Substitutions in a minibinder against an ASCH domain-containing protein

The target was an ASCH domain-containing protein from Lactiplantibacillus, possibly a single domain of it.

Target sequence: MPTIKDYYLPKRPTLLFSLHPEPTQAIINGTKILEYRRRFFARPFQAFVYTTGDNGGIQLFLRCDQGLQLVPEQLALVGALLQHDAPTTTAAYFEGAKAGLALPITAFTTLPNIPLAQLRRQFENFVTPRSYVFLDQPDRQAQLDWLLTQPCESLTILDWRKRYAALATLLQK

Starting binder, 71 residues: MFTLESLLRSPRFKRLLRRFMRQRRRIARRARRRGLKLRPSSYFDNSDYFDPAAVAYYDSNGTPYPLSEFE

In silico complex, binder last:
């Protein structure tokens, strides 16, 4: 059985950030390949994802490529075309912002859920991030080392070439 | 190779974008005529996290109206 360390890229920035249960499940189901943020780390990264809610915890590890700054209408339309998000909802969420950040998800794996209570027992000062934190800093190395030992599923690679090819056909009509 | 940048540059995407921007202006006008306001992004929590479930137009009593009512 693989561990997260088997898929870990030592030179890639390593984050911890939060998602609600619905977008977490959408990534796992393959229906969500783009994450939106008003502000975020924009370079390529890998991350553990803390899923919020009563039954939340860390259950997802993913990779994102270079973030792309888009105006809200562009972001909304791209999300609708790539993952069937409601474009009026996305644009309204970013109302008043000059731009949002689109984060393309390129790979993910899942692990057995590590609930908040276990994380706090394991690491006295564990906190859930409001935006994100880096795990690859000295003061969090023990957390990262432990997370890297966790068992996980085989890495799922998201095929952006196939998705773009389907859109190219649609857009040429 | 087809990329996100090339999608944004395509003539068809630009046409869809213009059509979408017109739709957004119509939705905003319809909601404004009813005295409704889209709450600003700071109302949806100070996190950078996207939460589509919180997005709606609101009347002065705080009653939410989904965006689909104005499409």
């Amino acid at each position: 059985m693989p561990t997260i360390k088997d898929y870990y890229l030592p030179k890639r920035p390593t984050l911890l950030f939060s998602l609600h249960p619905e977008p977490t499940q959408a990534i796992i189901n393959g229906t969500k390949i783009l994450e939106y943020r008003r502000r975020f780390f924009a370079r390529p990264f890998q991350a553990f994802v803390y899923t919020t809610g009563d039954n939340g915890g860390i259950q997802l590890f993913l990779r994102c490529d270079q973030g792309l700054q888009l105006v809200p209408e562009q972001l909304a339309l791209v999300g609708a075309l790539l993952q069937h998000d409601a474009p009026t909802t996305t644009a309204a969420y970013f109302e008043g912002a000059k731009a949002g950040l689109a984060l393309p998800i390129t790979a993910f794996t899942t692990l057995p859920n590590i609930p908040l209570a276990q994380l706090r027992r394991q690491f006295e000062n564990f906190v859930t991030p409001r935006s994100y934190v880096f795990l690859d800093q000295p003061d969090r190395q023990a957390q990262l080392d432990w997370l890297l030992t966790q068992p996980c599923e085989s890495l799922t690679i998201l095929d952006w070439r196939k998705r773009y090819a389907a859109l190219a056909t649609l857009l040429q009509k | 190779m087809f990329t996100l940048e090339s999608l944004l540059r395509s003539p068809r995407f630009k046409r869809l974008l213009r059509r979408f921007m017109r739709q957004r202006r119509r939705i905003a006008r319809r909601a404004r005529r009813r005295g409704l306001k889209l709450r600003p992004s700071s109302y949806f929590d100070n996190s950078d996290y996207f939460d589509p479930a919180a997005v709606a137009y609101y009347d002065s009593n705080g009653t939410p109206y989904p965006l689909s009512e104005f499409e």

The site spanned helical target surfaces at E73–L81, P87–Y93 and R161–L171, with neighboring strands and loops around H20 and E95. All structures and binding outcomes were computed, not measured. Each candidate was built from the working design, the best so far. Substitutions always refer to the binder.

1. The M1Q, L7F, L16V, Y49D candidate was predicted to underperform the starting design. Loop residue Y49 had rested against target L19 and H20, with a backbone hydrogen bond to Y93. D49 hydrogen-bonded to the target H20 backbone instead, but lay near target E35, a possible source of repulsion. Q1 lost target R161, while F7 added target L81 and L167, and V16 met target L77.

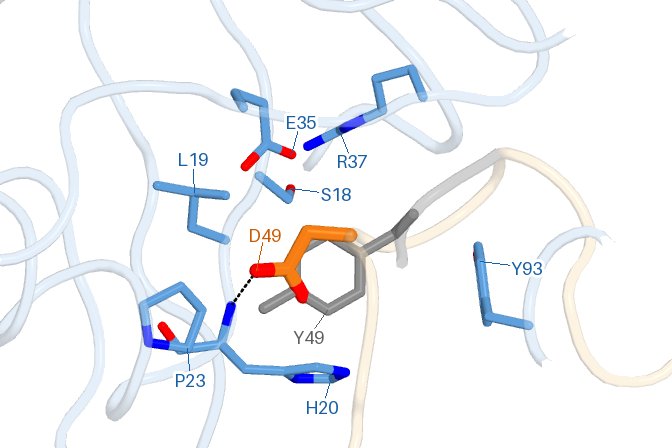
Y49D near target H20, E35 and Y93, with the old side chain gray, the new one orange and target residues blue. Throughout, dashed lines are the polar contacts of just the one model drawn; the text follows the consensus of the predictions, so the two can differ.

2. After F2A, L17E, A28R and D51Y, the modelled binder held the target more tightly. R28, in the second helix, formed a salt bridge with target E95, and loop residue Y51 traded target H20 for packing on E22 and P23 and a hydrogen bond to E22. These gains may have outweighed the reduced contacts of A2 and E17, which kept only target Y164 and L77, respectively. All four substitutions were carried forward.

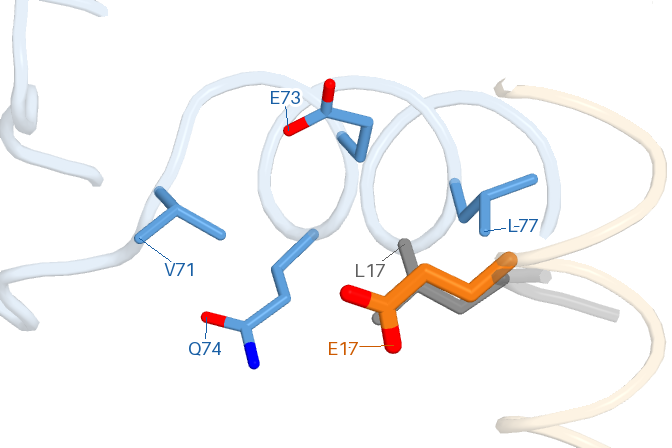
L17E beside target E73, Q74 and L77.

3. Against the working design, L38F with Y49M was computed to bind worse. Strand residue 38 still touched target A92 and E95. Y49, by now against target S18 and T52, gave way to a methionine against S18, L19 and H20. These contacts did not explain the loss.

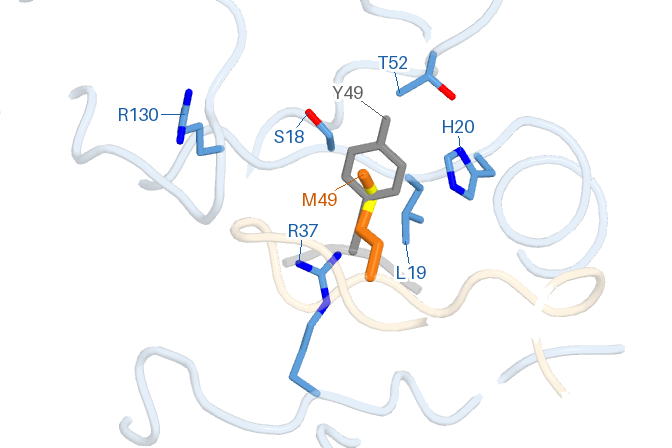
Y49M among target S18, L19, H20 and T52.

4. After A2W, L4V, F20W and R24H, predicted affinity was far lower, and no reliable complex emerged. In the second helix, F20 had nestled among target E73, A76, L77, P87, T88 and A91, while R24 formed salt bridges with target E73 and E95. Tryptophan may have been too bulky, and the shorter, mostly neutral histidine was a poor substitute for arginine's charge.

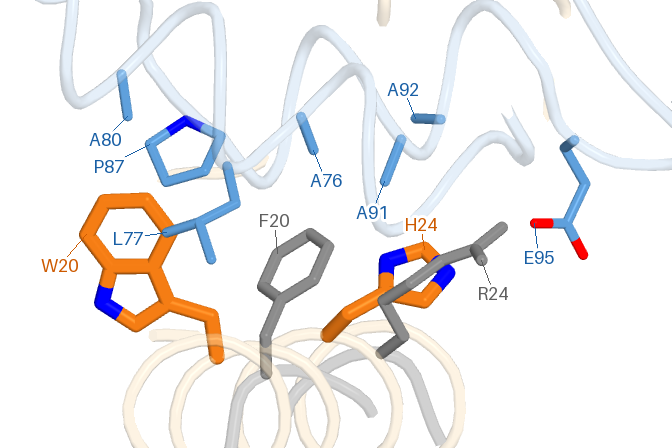
F20W and R24H near target L77, P87, A91 and E95.

5. F20Y with L38M brought a large predicted loss, again without a dependable binding mode. Tyrosine's hydroxyl may have been hard to accommodate in the largely nonpolar pocket around F20, although the change at 38, beside target A92 and E95, could also have contributed.

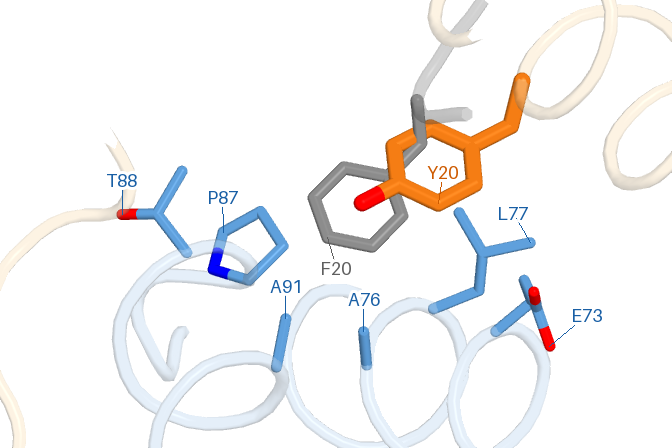
F20Y among target A76, L77, P87 and A91.

6. The L8F, R28Y candidate was expected to bind more loosely than the working design. F8, in the first helix, reached target L70 and V78 as well as Q74. Neutral Y28, however, gave up the salt bridge to target E95, and other binder contacts with target Y164 and V78 disappeared. The added aromatic packing apparently did not compensate.

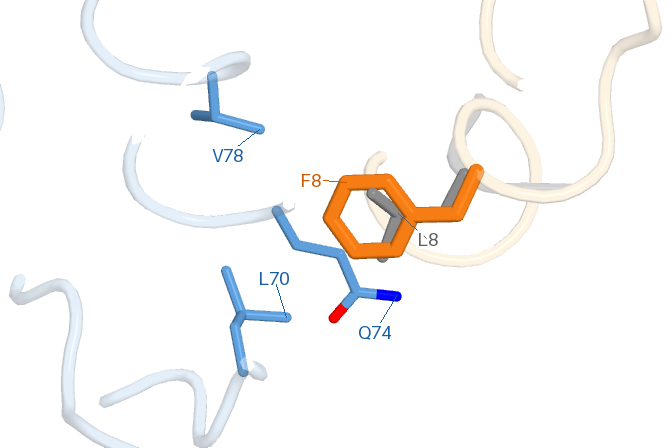
L8F beside target L70, Q74 and V78.

7. The R15L, L67R variant fell short of the working design in predicted binding. R15 had only grazed target K173, but loop residue L67 had packed against target T88 and T89. R67 made only glancing contacts, and the hydrogen bond from binder E71 to target T88 vanished, suggesting that this patch suited a compact nonpolar side chain.

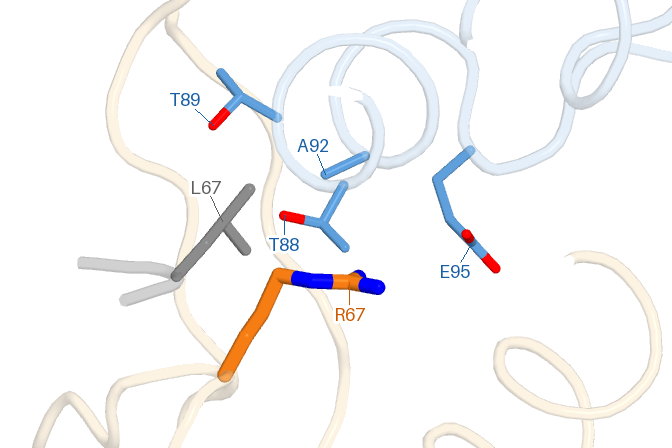
L67R near target T88, T89 and A92.

8. With F20Q and F50V, the binder was predicted to grip less tightly. Q20 retained only target P87 from the pocket that phenylalanine had filled, whereas V50 still touched target Y93. Lost hydrophobic packing at 20 was the likelier cause.

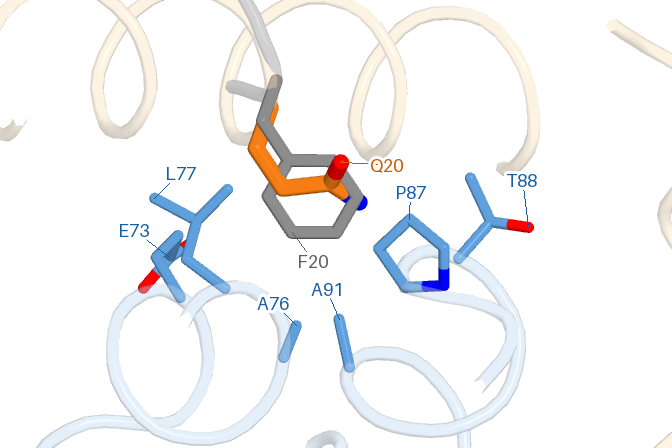
F20Q among target A76, L77, P87 and A91.

9. Compared with the working design, M1D, S10M, R12I and M21F together were computed to bind far worse, with no credible placement on the target. The original residues had lain against target R161 (M1), L171 (R12 and, marginally, S10) and E73 (M21). Those contacts did not single out a cause.

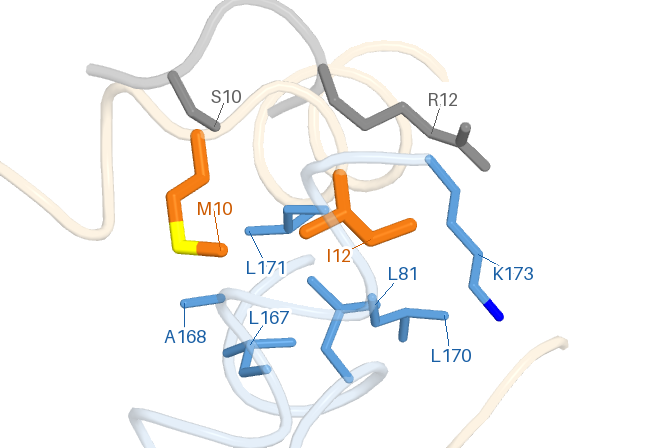
R12I and S10M, laid onto the earlier design's pose, near target L171 and K173.

10. After L7I and Y49E, predicted affinity was higher. E49 packed against target L19 and H20 and hydrogen-bonded to both the backbone and side chain of H20. Being longer than aspartate, glutamate may have reached these partners while avoiding target E35. I7 kept target Y164, L167 and A168 but released L171. Both substitutions were retained, their separate contributions unresolved.

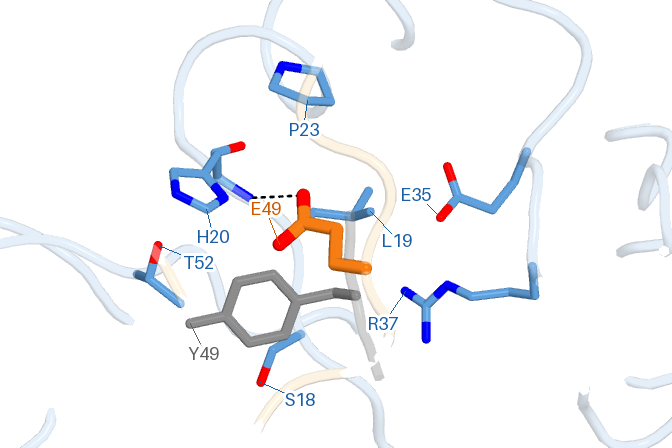
Y49E near target L19, H20 and E35.

11. E17R with R24E was a loss in the prediction. R17 gained a salt bridge to target E73, but E24 forfeited the bridges to target E73 and E95 and put a negative charge near both. Moving the positive charge along the helix did not appear to replace its role at 24.

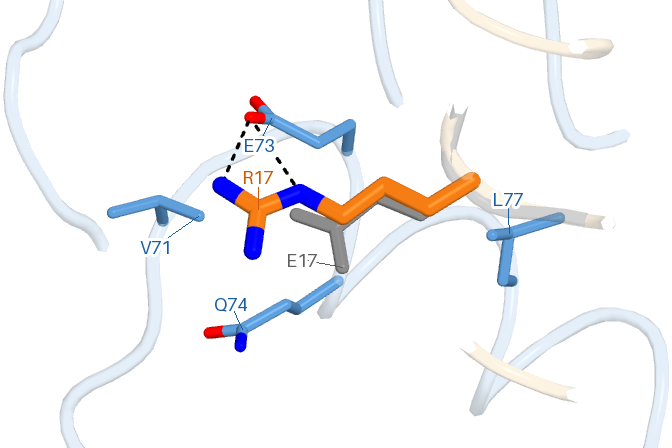
E17R beside target E73 and L77.

12. The L4V, R12M candidate was expected to bind on a par with the working design. V4, in the first helix, lost target L70 but kept L68 and Y164. M12 touched target L171 as arginine had, suggesting that this contact needed no charge. L4V was thus an unlikely sole cause of candidate 4's result. Neither substitution was adopted.

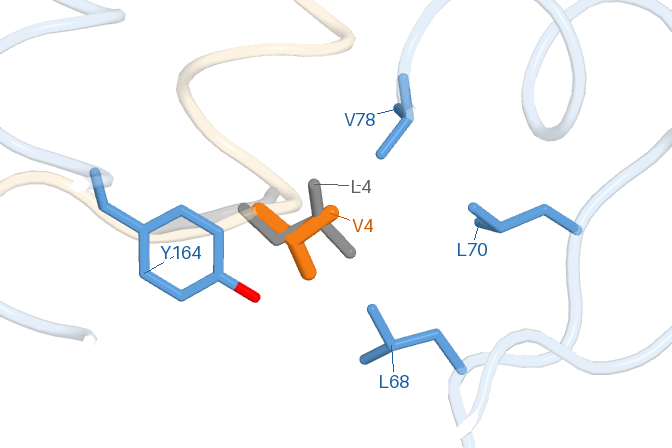
L4V beside target L68, L70 and Y164.

13. Modelled binding of the I7E, E71S variant trailed that of the working design. E7 lost target Y164 and L167 and set a carboxylate against nonpolar A168 and L171. The short S71 lost the hydrogen bond and packing with target T88. Either change could have weakened the interface.

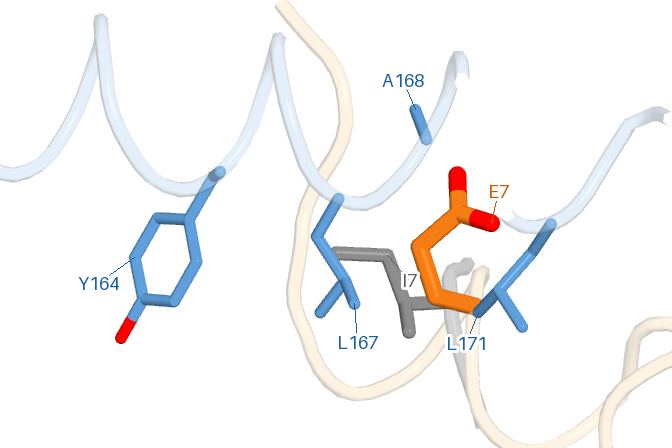
I7E near target Y164, L167, A168 and L171.

14. After M1F, R24N, N46G and Y51F, the predicted hold on the target was looser. N24 made neither of arginine's salt bridges. F51, lacking the hydroxyl, lost the hydrogen bond to target E22 and kept only H20. Positions 1 and 46 remained marginal, so the lost polar contacts offered the simplest explanation.

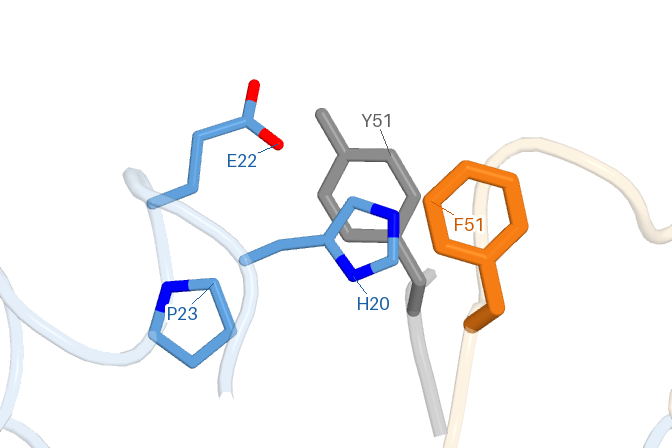
Y51F beside target H20, E22 and P23.

15. The combination F20K, R24L, N46Y and D48E was computed to bind far worse, and its position on the target was uncertain. It introduced a charge at the pocket-filling position while removing the one that paired with target E73 and E95. Changes to the binder loop, where D48 had made a backbone hydrogen bond to target Y93, may have added to the cost.

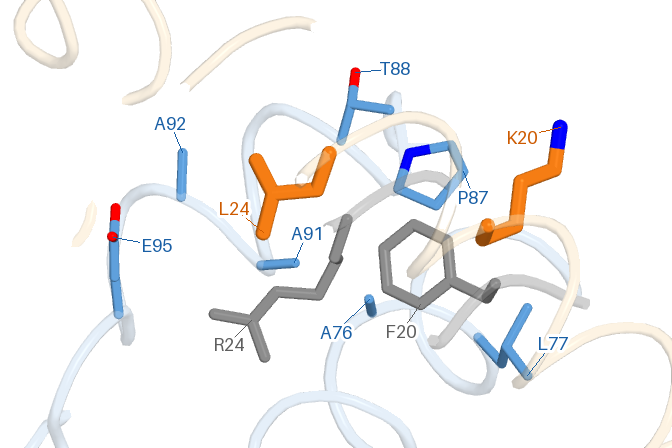
F20K and R24L near target L77, P87, A91 and E95.

16. With M21K and L67I, predicted affinity rose. I67 kept target T88 and added A92, which binder V55 also regained. K21 lay against target E73 as methionine had; its charge may have complemented that acidic surface, though no salt bridge appeared. The pair entered the working design.

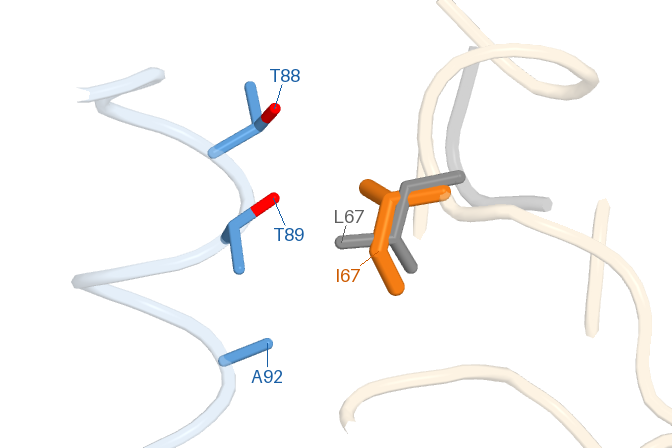
L67I beside target T88, T89 and A92.

17. F13K with P40E produced a large computed loss and no trustworthy complex. F13, in the second helix, had packed among target Q74, L77, V78, L81 and L171, whereas P40 only brushed target R38 and Y93. Burying lysine among so many nonpolar side chains was probably costly.

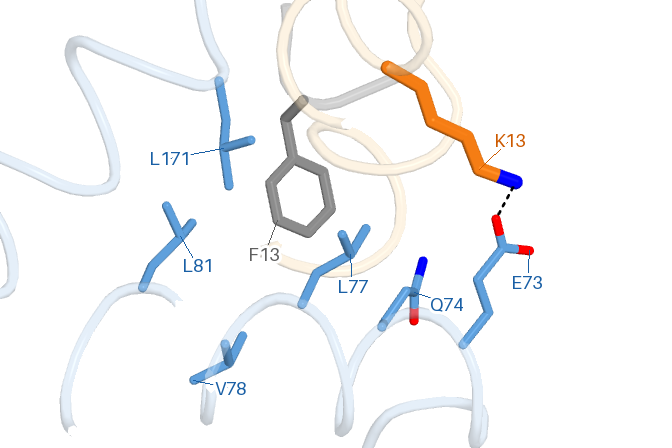
F13K among target L77, V78, L81 and L171.

18. The F13V, R24M, R28N, P52Q candidate was expected to bind far more loosely. The small V13 reached only target L171, and neutral M24 and N28 abandoned the salt bridges to target E73 and E95. Q52 settled against target T89, apparently too little to offset the lost packing and charge pairing.

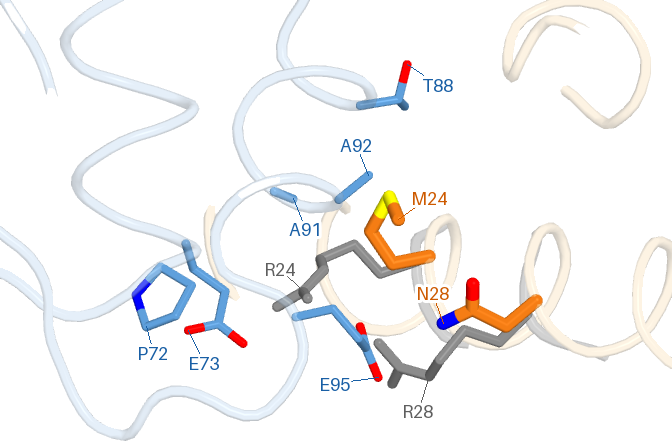
R24M and R28N near target E73, A91 and E95.

The best design was candidate 16, carrying F2A, L7I, L17E, M21K, A28R, Y49E, D51Y and L67I. It was predicted to bind far better than the starting design, with a confidently modelled interface.

Final sequence: MATLESILRSPRFKRLERRFKRQRRRIRRRARRRGLKLRPSSYFDNSDEFYPAAVAYYDSNGTPYPISEFE

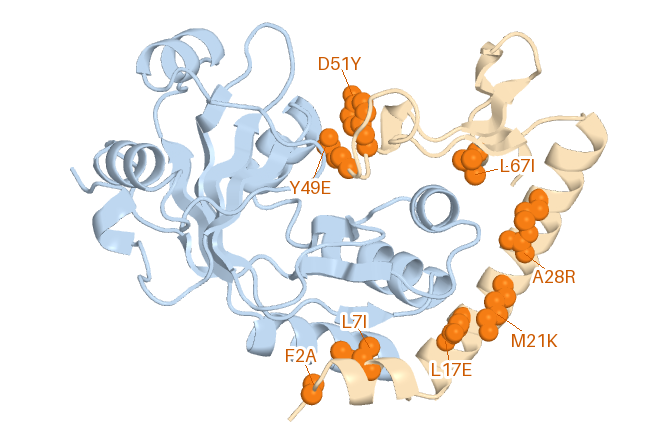
The final complex, with the target pale blue, the binder pale orange and side chains that differ from the start as orange spheres.

For this target, the predictions favored a second binder helix with two phenylalanines: F13 against target L77, V78, L81 and L171, and F20 against target A76, L77, P87 and A91. On the same helix, they favored arginine at 24, pairing with target E73 and E95, and at 28, pairing with E95. Aliphatic side chains suited binder positions 4 and 7, near target Y164, and 67, near target T88. In the binder loops, the favored hydrogen-bonding residues were E49 for target H20, Y51 for target E22 and E71 for target T88.

The predictions disfavored shrinking or charging position 13, enlarging 20 or making it polar, removing the positive charge at 24 or 28, and placing a charge at 7 or 67. Because every candidate combined substitutions, these preferences remained inferences, best supported at 20 and 24, where several different replacements accompanied predicted losses.